# Mutating a helical minibinder against a plant mRNA-decapping enzyme-like protein

The binder covers a patch of β-strands on an mRNA-decapping enzyme-like protein from flowering plants (Mesangiospermae). Aromatic and aliphatic side chains share this surface with acidic and polar ones, and a short helical turn adjoins it.

Target sequence: MSQQSGKLMPNLDQQSTKLLNLTVLQRIDPFVEEILITAAHVTFYEFNIDLSQWSRKDVEGSLFVVKRNTQPRFQFIVMNRRNTDNLVENLLGDFEYEVQAPYLLYRNASQEVNGIWFYNARECEDVANLFNSFSCVLMWRYV

Starting binder, 89 residues: MIEEFKRQIEEFKRIYQALRRLLRAAGGDERERRRIRRLFRALRREIRRWARRVKEYMAALRRAGEPVSSEVSELLLAYRFFGFAARLQ

Computed backbone of the complex, before any changes:
Amino acid sequence: MSQQSGKLMPNLDQQSTKLLNLTVLQRIDPFVEEILITAAHVTFYEFNIDLSQWSRKDVEGSLFVVKRNTQPRFQFIVMNRRNTDNLVENLLGDFEYEVQAPYLLYRNASQEVNGIWFYNARECEDVANLFNSFSCVLMWRYV
Amino acid sequence: MIEEFKRQIEEFKRIYQALRRLLRAAGGDERERRRIRRLFRALRREIRRWARRVKEYMAALRRAGEPVSSEVSELLLAYRFFGFAARLQ
């Protein structure tokens, strides 16, 4: 919602936009402390490994990688404009991913396999770089 | 060209499913599990090789001023999903 309002607020600077987005996210999840990275527009696909089938998922919108002040410490949140069900994924534990920009493919702890298509390929690379830093740093800090 | 890519992804799906069944049947037999996982790695390599060919076909369409249809884009996505699925095994 907030990123999709860009036309209504065309001259809003990046800090003001980040603060607005953080405020919106905190109304949904009061434990959100900080937005680490934003991708303005993504669409999702799901893959059923057992049936060897994929399809478009009813998830499209802005993606926010966030730090929370409680467990789980790191998630990404998609503010879904397709329906009222936002998508939330935990970035610790059994999270596996592979980047082939503009796509990021992942398997979450629930063993669901999704693909994220990023309208902006640079944002895909930036999110992937952030995920890579989570794998290296968070494992050492948590153990 | 597109029909070749469609035929090939269907072959990859069939091989993937066969390897999945063999891995489940192997149970705790570590020698057999290692053998099947080597086959998944080989499958992934071939899937990625073909995905590059689909990307190159898309690039050729763009150079010729031709639209890249949703069907071609969806084919590339299918290759990428199966490559990732093979990696996860």

The binder lays helix 3 across the strands, against target Y45, F47, W54, Y103, L105 and V113. Helix 1 meets target I49, D50 and S52, while helix 2 reaches target E98. All structures and binding effects here are computed, not measured at the bench. Each mutant is built on the best design so far, the current lead, and compared with it.

## F84S

Binder F84, on helix 3, rests against target Y97, E98, L105, Y106 and V113. Changing it to serine is expected to weaken the complex severely. The mutant cannot be placed reliably on the target, probably because a small hydroxyl side chain cannot cover the surface that the ring buries.

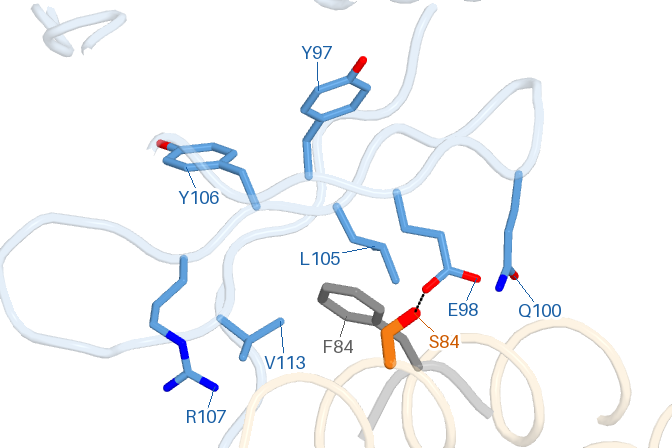
F84S, with the old side chain gray, the new one orange, and target residues including Y97, L105 and V113 blue. Each close-up shows one of several predicted models, with close polar atoms joined by dashes; the text goes by what most predictions agree on, which may be fewer bonds.

## K13S+F82N

Binder K13, on helix 1, grazes target S52, and F82, on helix 3, lies against target F47 and S52. The takeaway for K13S+F82N is that predicted binding deteriorates sharply. No dependable binding mode emerges. I suspect the loss of nonpolar cover for F47, but this pair cannot separate the two mutations.

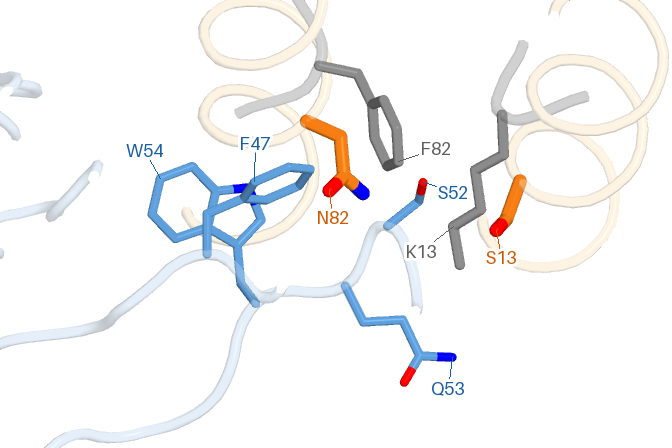
K13S+F82N beside target F47, S52, Q53 and W54.

## Y16W+F82T

Here binder Y16, touching target I49 from helix 1, becomes tryptophan, and F82, next to target F47, becomes threonine. The model suggests that affinity ends up far lower than before. With the placement uncertain, either the bulkier indole or the small, polar threonine could be responsible.

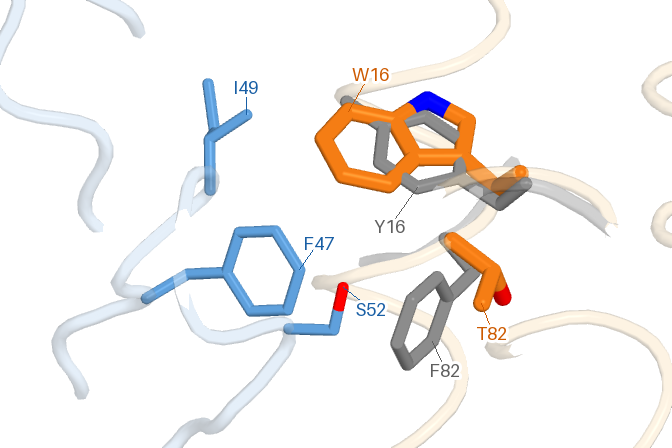
Y16W+F82T laid onto the earlier design's pose, with target F47, I49 and S52.

## Y16F+L77K

Binder Y16 loses its hydroxyl beside target I49, and lysine replaces L77, which nestles among target Y45, W54 and Y103. If these mutations were made, binding would probably be badly compromised. The model finds no convincing arrangement. Burying a charge among three aromatic rings seems the likelier cost, although neither mutation is tested alone.

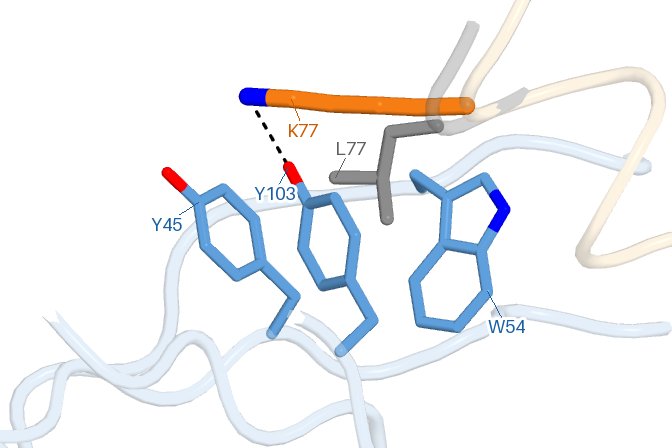
L77K among target Y45, W54 and Y103.

## L77M+F84T

Both mutations fall on helix 3, where L77 meets the target's aromatic cluster and F84 covers target L105 and V113. The predicted outlook for binding is strongly negative, and the complex is too uncertain to read contacts from. Methionine stays hydrophobic, so my guess is that threonine repeats the problem of F84S.

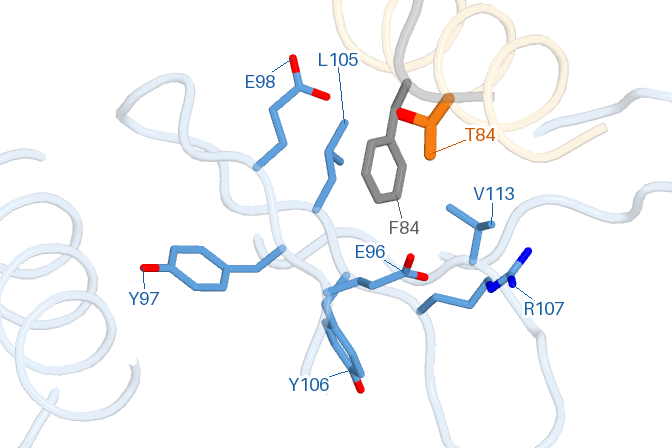
F84T facing target Y97, E98, L105, Y106 and V113.

## E74H+F84H

Histidine replaces both binder E74, which leans on target W54, and F84, over target L105 and V113. The pair is expected to weaken the complex greatly, and no trustworthy pose results. Histidine keeps a flat ring at 84 but is smaller and more polar, which hints that a ring alone is insufficient. E74H may also contribute.

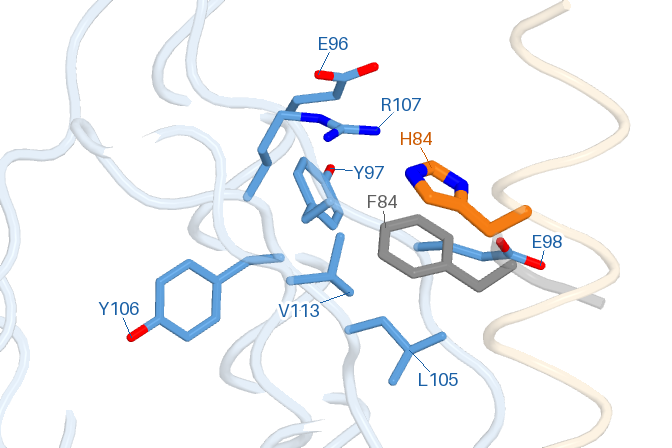
F84H with target E96 to E98, L105 to R107, and V113.

## R80L

Binder R80, on helix 3, lies along target Q100 and hydrogen-bonds to it. With leucine there, the takeaway is that computed binding improves greatly.

L80 gives up the hydrogen bond but stays against Q100 and adds target Y103. Elsewhere, binder R48 gains a salt bridge to target E98, K55 a hydrogen bond to target Q100, and the S73 backbone one to target Y103. Leucine plausibly extends the hydrophobic face of helix 3 and lets helix 2 settle against the target. This mutant becomes the current lead.

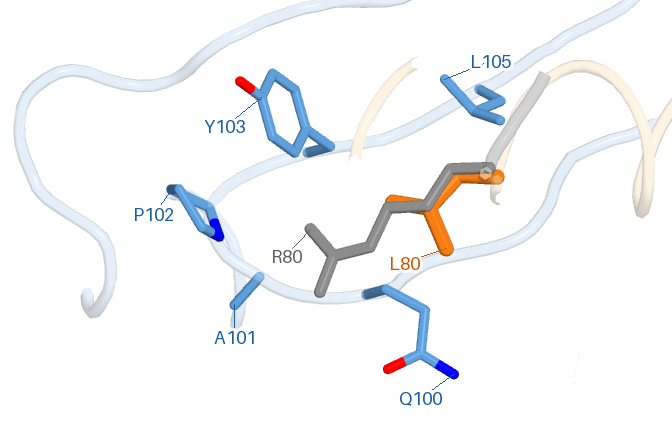
R80L beside target Q100, A101, P102, Y103 and L105.

## Y16W+F84I

In the current lead, Y16 only brushes target I49 and S52, while F84 spans target E96 to E98, L105 to R107, and V113. The model suggests that Y16W+F84I leaves affinity much lower. The binder has no well-defined position. Branched isoleucine may fit these strands less well than a flat ring, though Y16W clouds that reading.

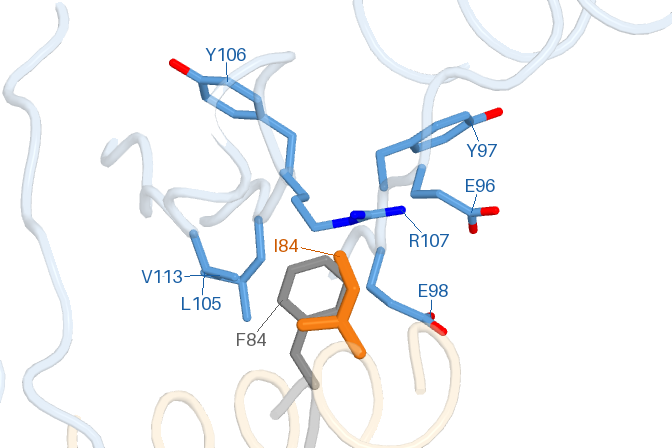
F84I against target Y97, L105, Y106, V113 and their neighbours.

## K55R

Binder K55, on helix 2, donates a hydrogen bond to target Q100. If it were changed to arginine, binding would probably be about the same. R55 keeps that bond and also reaches the backbone of target Q100 and A101, but binder L76 loses touch with target Y103. The gain and loss may cancel, and the current lead stays.

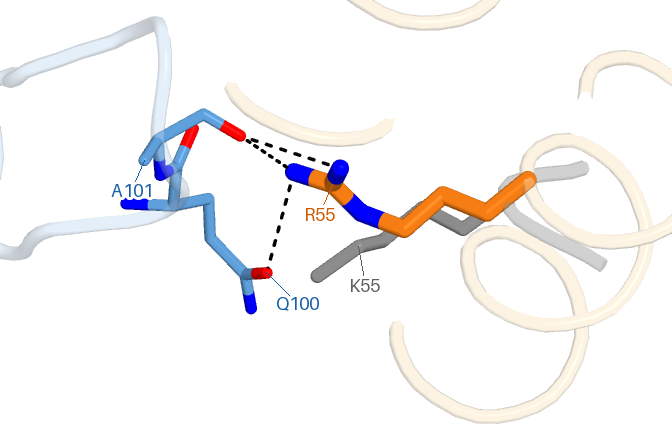
K55R next to target Q100 and A101.

## F82Q+A85L

Binder F82 and A85, a helical turn apart, both contact target F47, with F82 also reaching S52. For F82Q+A85L, the computed outlook is very unfavourable. No credible complex is modelled. Glutamine may be too polar beside F47, leucine may crowd a space that suits alanine, or both.

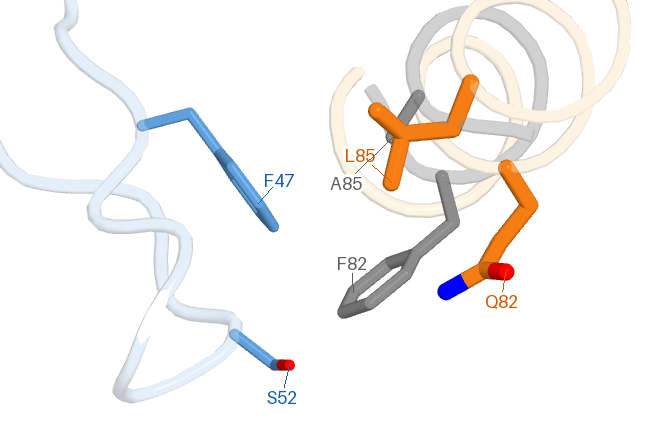
F82Q+A85L near target F47 and S52.

## F82L

Leucine now replaces binder F82 against target F47 and S52. This is expected to leave the strength of the complex essentially unchanged. L82 only skims those residues, binder Q17 loses its contact with target S52, and S73 and L76 lose theirs with target Y103. The thinner contacts do not explain the tolerance, but staying nonpolar may matter more here than being aromatic. The current lead is retained.

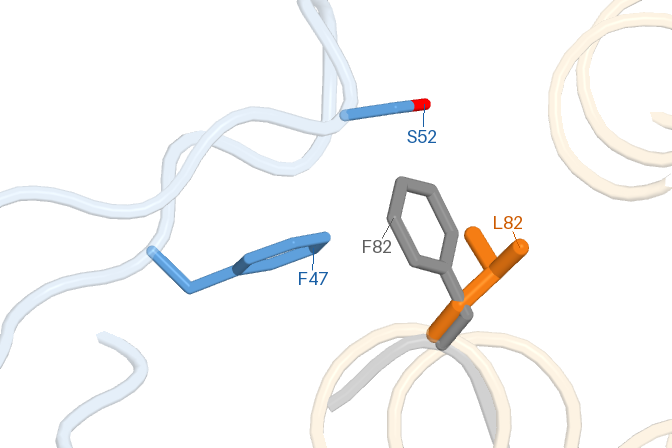
F82L alongside target F47 and S52.

## E74D

Binder E74, resting on target W54, is shortened by one methylene. The takeaway is that predicted binding holds steady. D74 still touches W54, binder Q17 gains a hydrogen bond to target S52, and the S73 backbone loses its bond to target Y103. Either acid apparently reaches far enough, and the mutation is not carried forward.

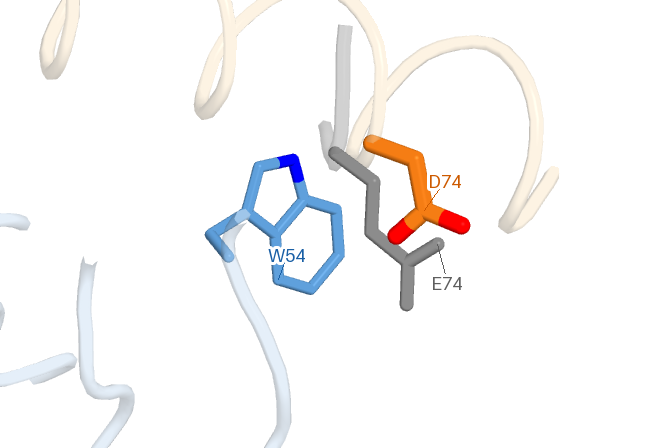
E74D beside target W54.

## R48M+K55R

On binder helix 2, R48 forms a salt bridge with target E98, and K55 hydrogen-bonds to target Q100. The model suggests that R48M+K55R leaves affinity higher than before.

M48 makes only glancing contact with E98 and Q100, R55 bonds to the backbone of target Q100 and A101, and binder F84 slips away from target E96 and R107. Since K55R alone is neutral, the gain seems to need R48M, by itself or in combination. The contacts offer no clear reason, though less crowding of positive charge near binder R44 might help. Both mutations enter the current lead.

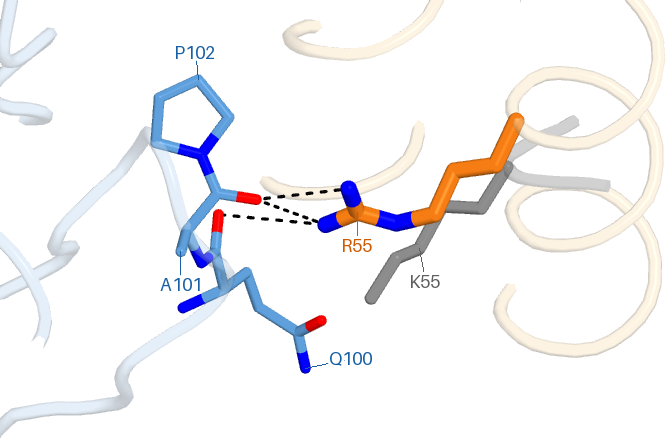
K55R with target Q100, A101 and P102.

## A78M

Binder A78, on helix 3, puts its methyl group against target W54. If methionine took its place, binding would probably be little affected. M78 keeps the W54 contact, binder Y16 gains contact with target I49, and Q17 trades packing for a hydrogen bond at target S52, while the bond from binder S73 to target Y103 disappears. There seems to be room for bulk but no reward for it, so the current lead keeps alanine.

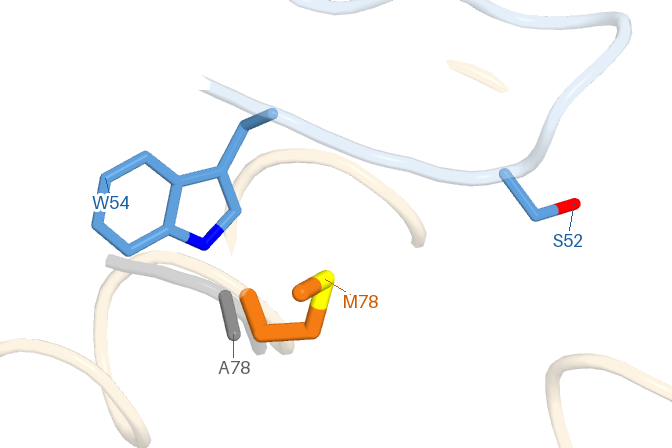
A78M near target S52 and W54.

## F82N

Asparagine replaces binder F82 at target F47 and S52, this time alone. The predicted outlook is heavily negative, with no reliable placement on the target. Asparagine is close in size to the tolerated leucine, so polarity is the likely problem. That fits the earlier threonine and glutamine mutants, and could account for K13S+F82N.

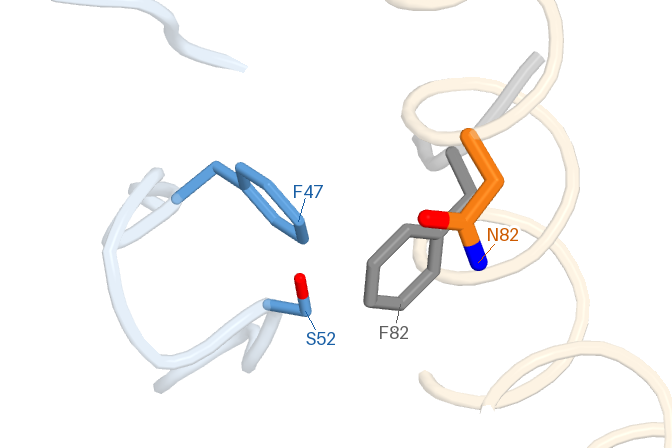
F82N facing target F47 and S52.

## A78S+F82L

Binder A78, against target W54, becomes serine, and F82, against target F47 and S52, becomes leucine. Together they are expected to strengthen the complex.

S78 hydrogen-bonds to W54, while L82 touches its neighbours only lightly. On helix 1, K13 and Q17 gain hydrogen bonds to the backbone of target S52 and I49 respectively, and Y16 settles against I49. Binder Q17 and A85 lose their packing against target S52 and F47, and S73 loses its bond to target Y103. F82L alone is neutral on an earlier lead, which makes the serine bond an attractive explanation, but A78S is never isolated, so the credit goes to the pair. Both are kept.

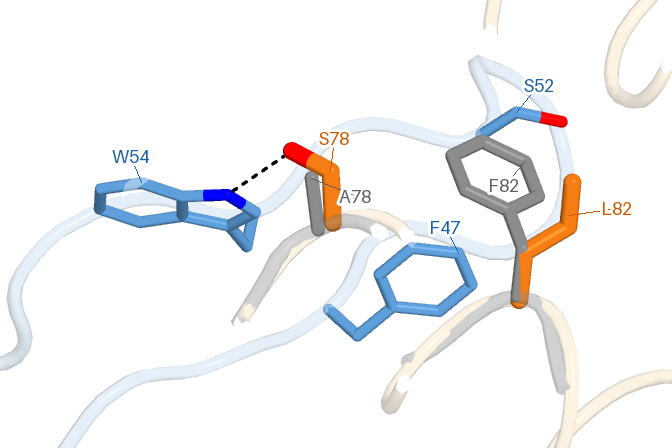
A78S+F82L with target F47, S52 and W54.

## R48M+K55R+A78S+R80L+F82L

This combination is the best design overall. It is predicted to bind far better than the starting binder, and its interface is modelled with confidence.

Final sequence: MIEEFKRQIEEFKRIYQALRRLLRAAGGDERERRRIRRLFRALRREIMRWARRVREYMAALRRAGEPVSSEVSELLLSYLFLGFAARLQ

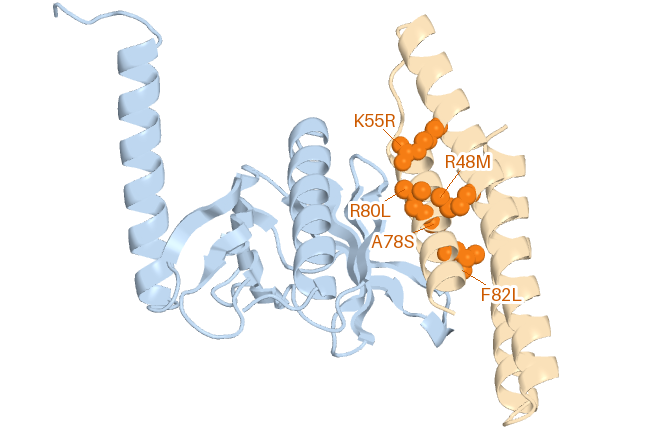
The final complex, with the target pale blue, the binder pale orange, and side chains that differ from the start as orange spheres.

## What this target wants from a binder

The predictions favour a hydrophobic face on helix 3, made of L77, L80, F81, F84 and L88. Binder F81 is never mutated but sits centrally, among target Y45, F47, W54, L105 and V113. Phenylalanine is favoured at binder position 84, leucine over arginine at 80, and a nonpolar side chain, leucine or phenylalanine, at 82. Beside target W54, either acid serves at binder position 74, and serine at 78 does well in company with L82.

Polar contacts surround this face in the best model. Binder K13, Q17 and R20 engage the target's I49 to S52 stretch, R44 and R87 pair with target E98, and R55, favoured together with M48, reaches the backbone of target Q100 and A101.

The clearest things to avoid, by these predictions, are small or polar replacements at binder positions 82 and 84. Lysine at 77, leucine at 85, isoleucine at 84 and tryptophan at 16 also deserve caution, although each appears only alongside another mutation.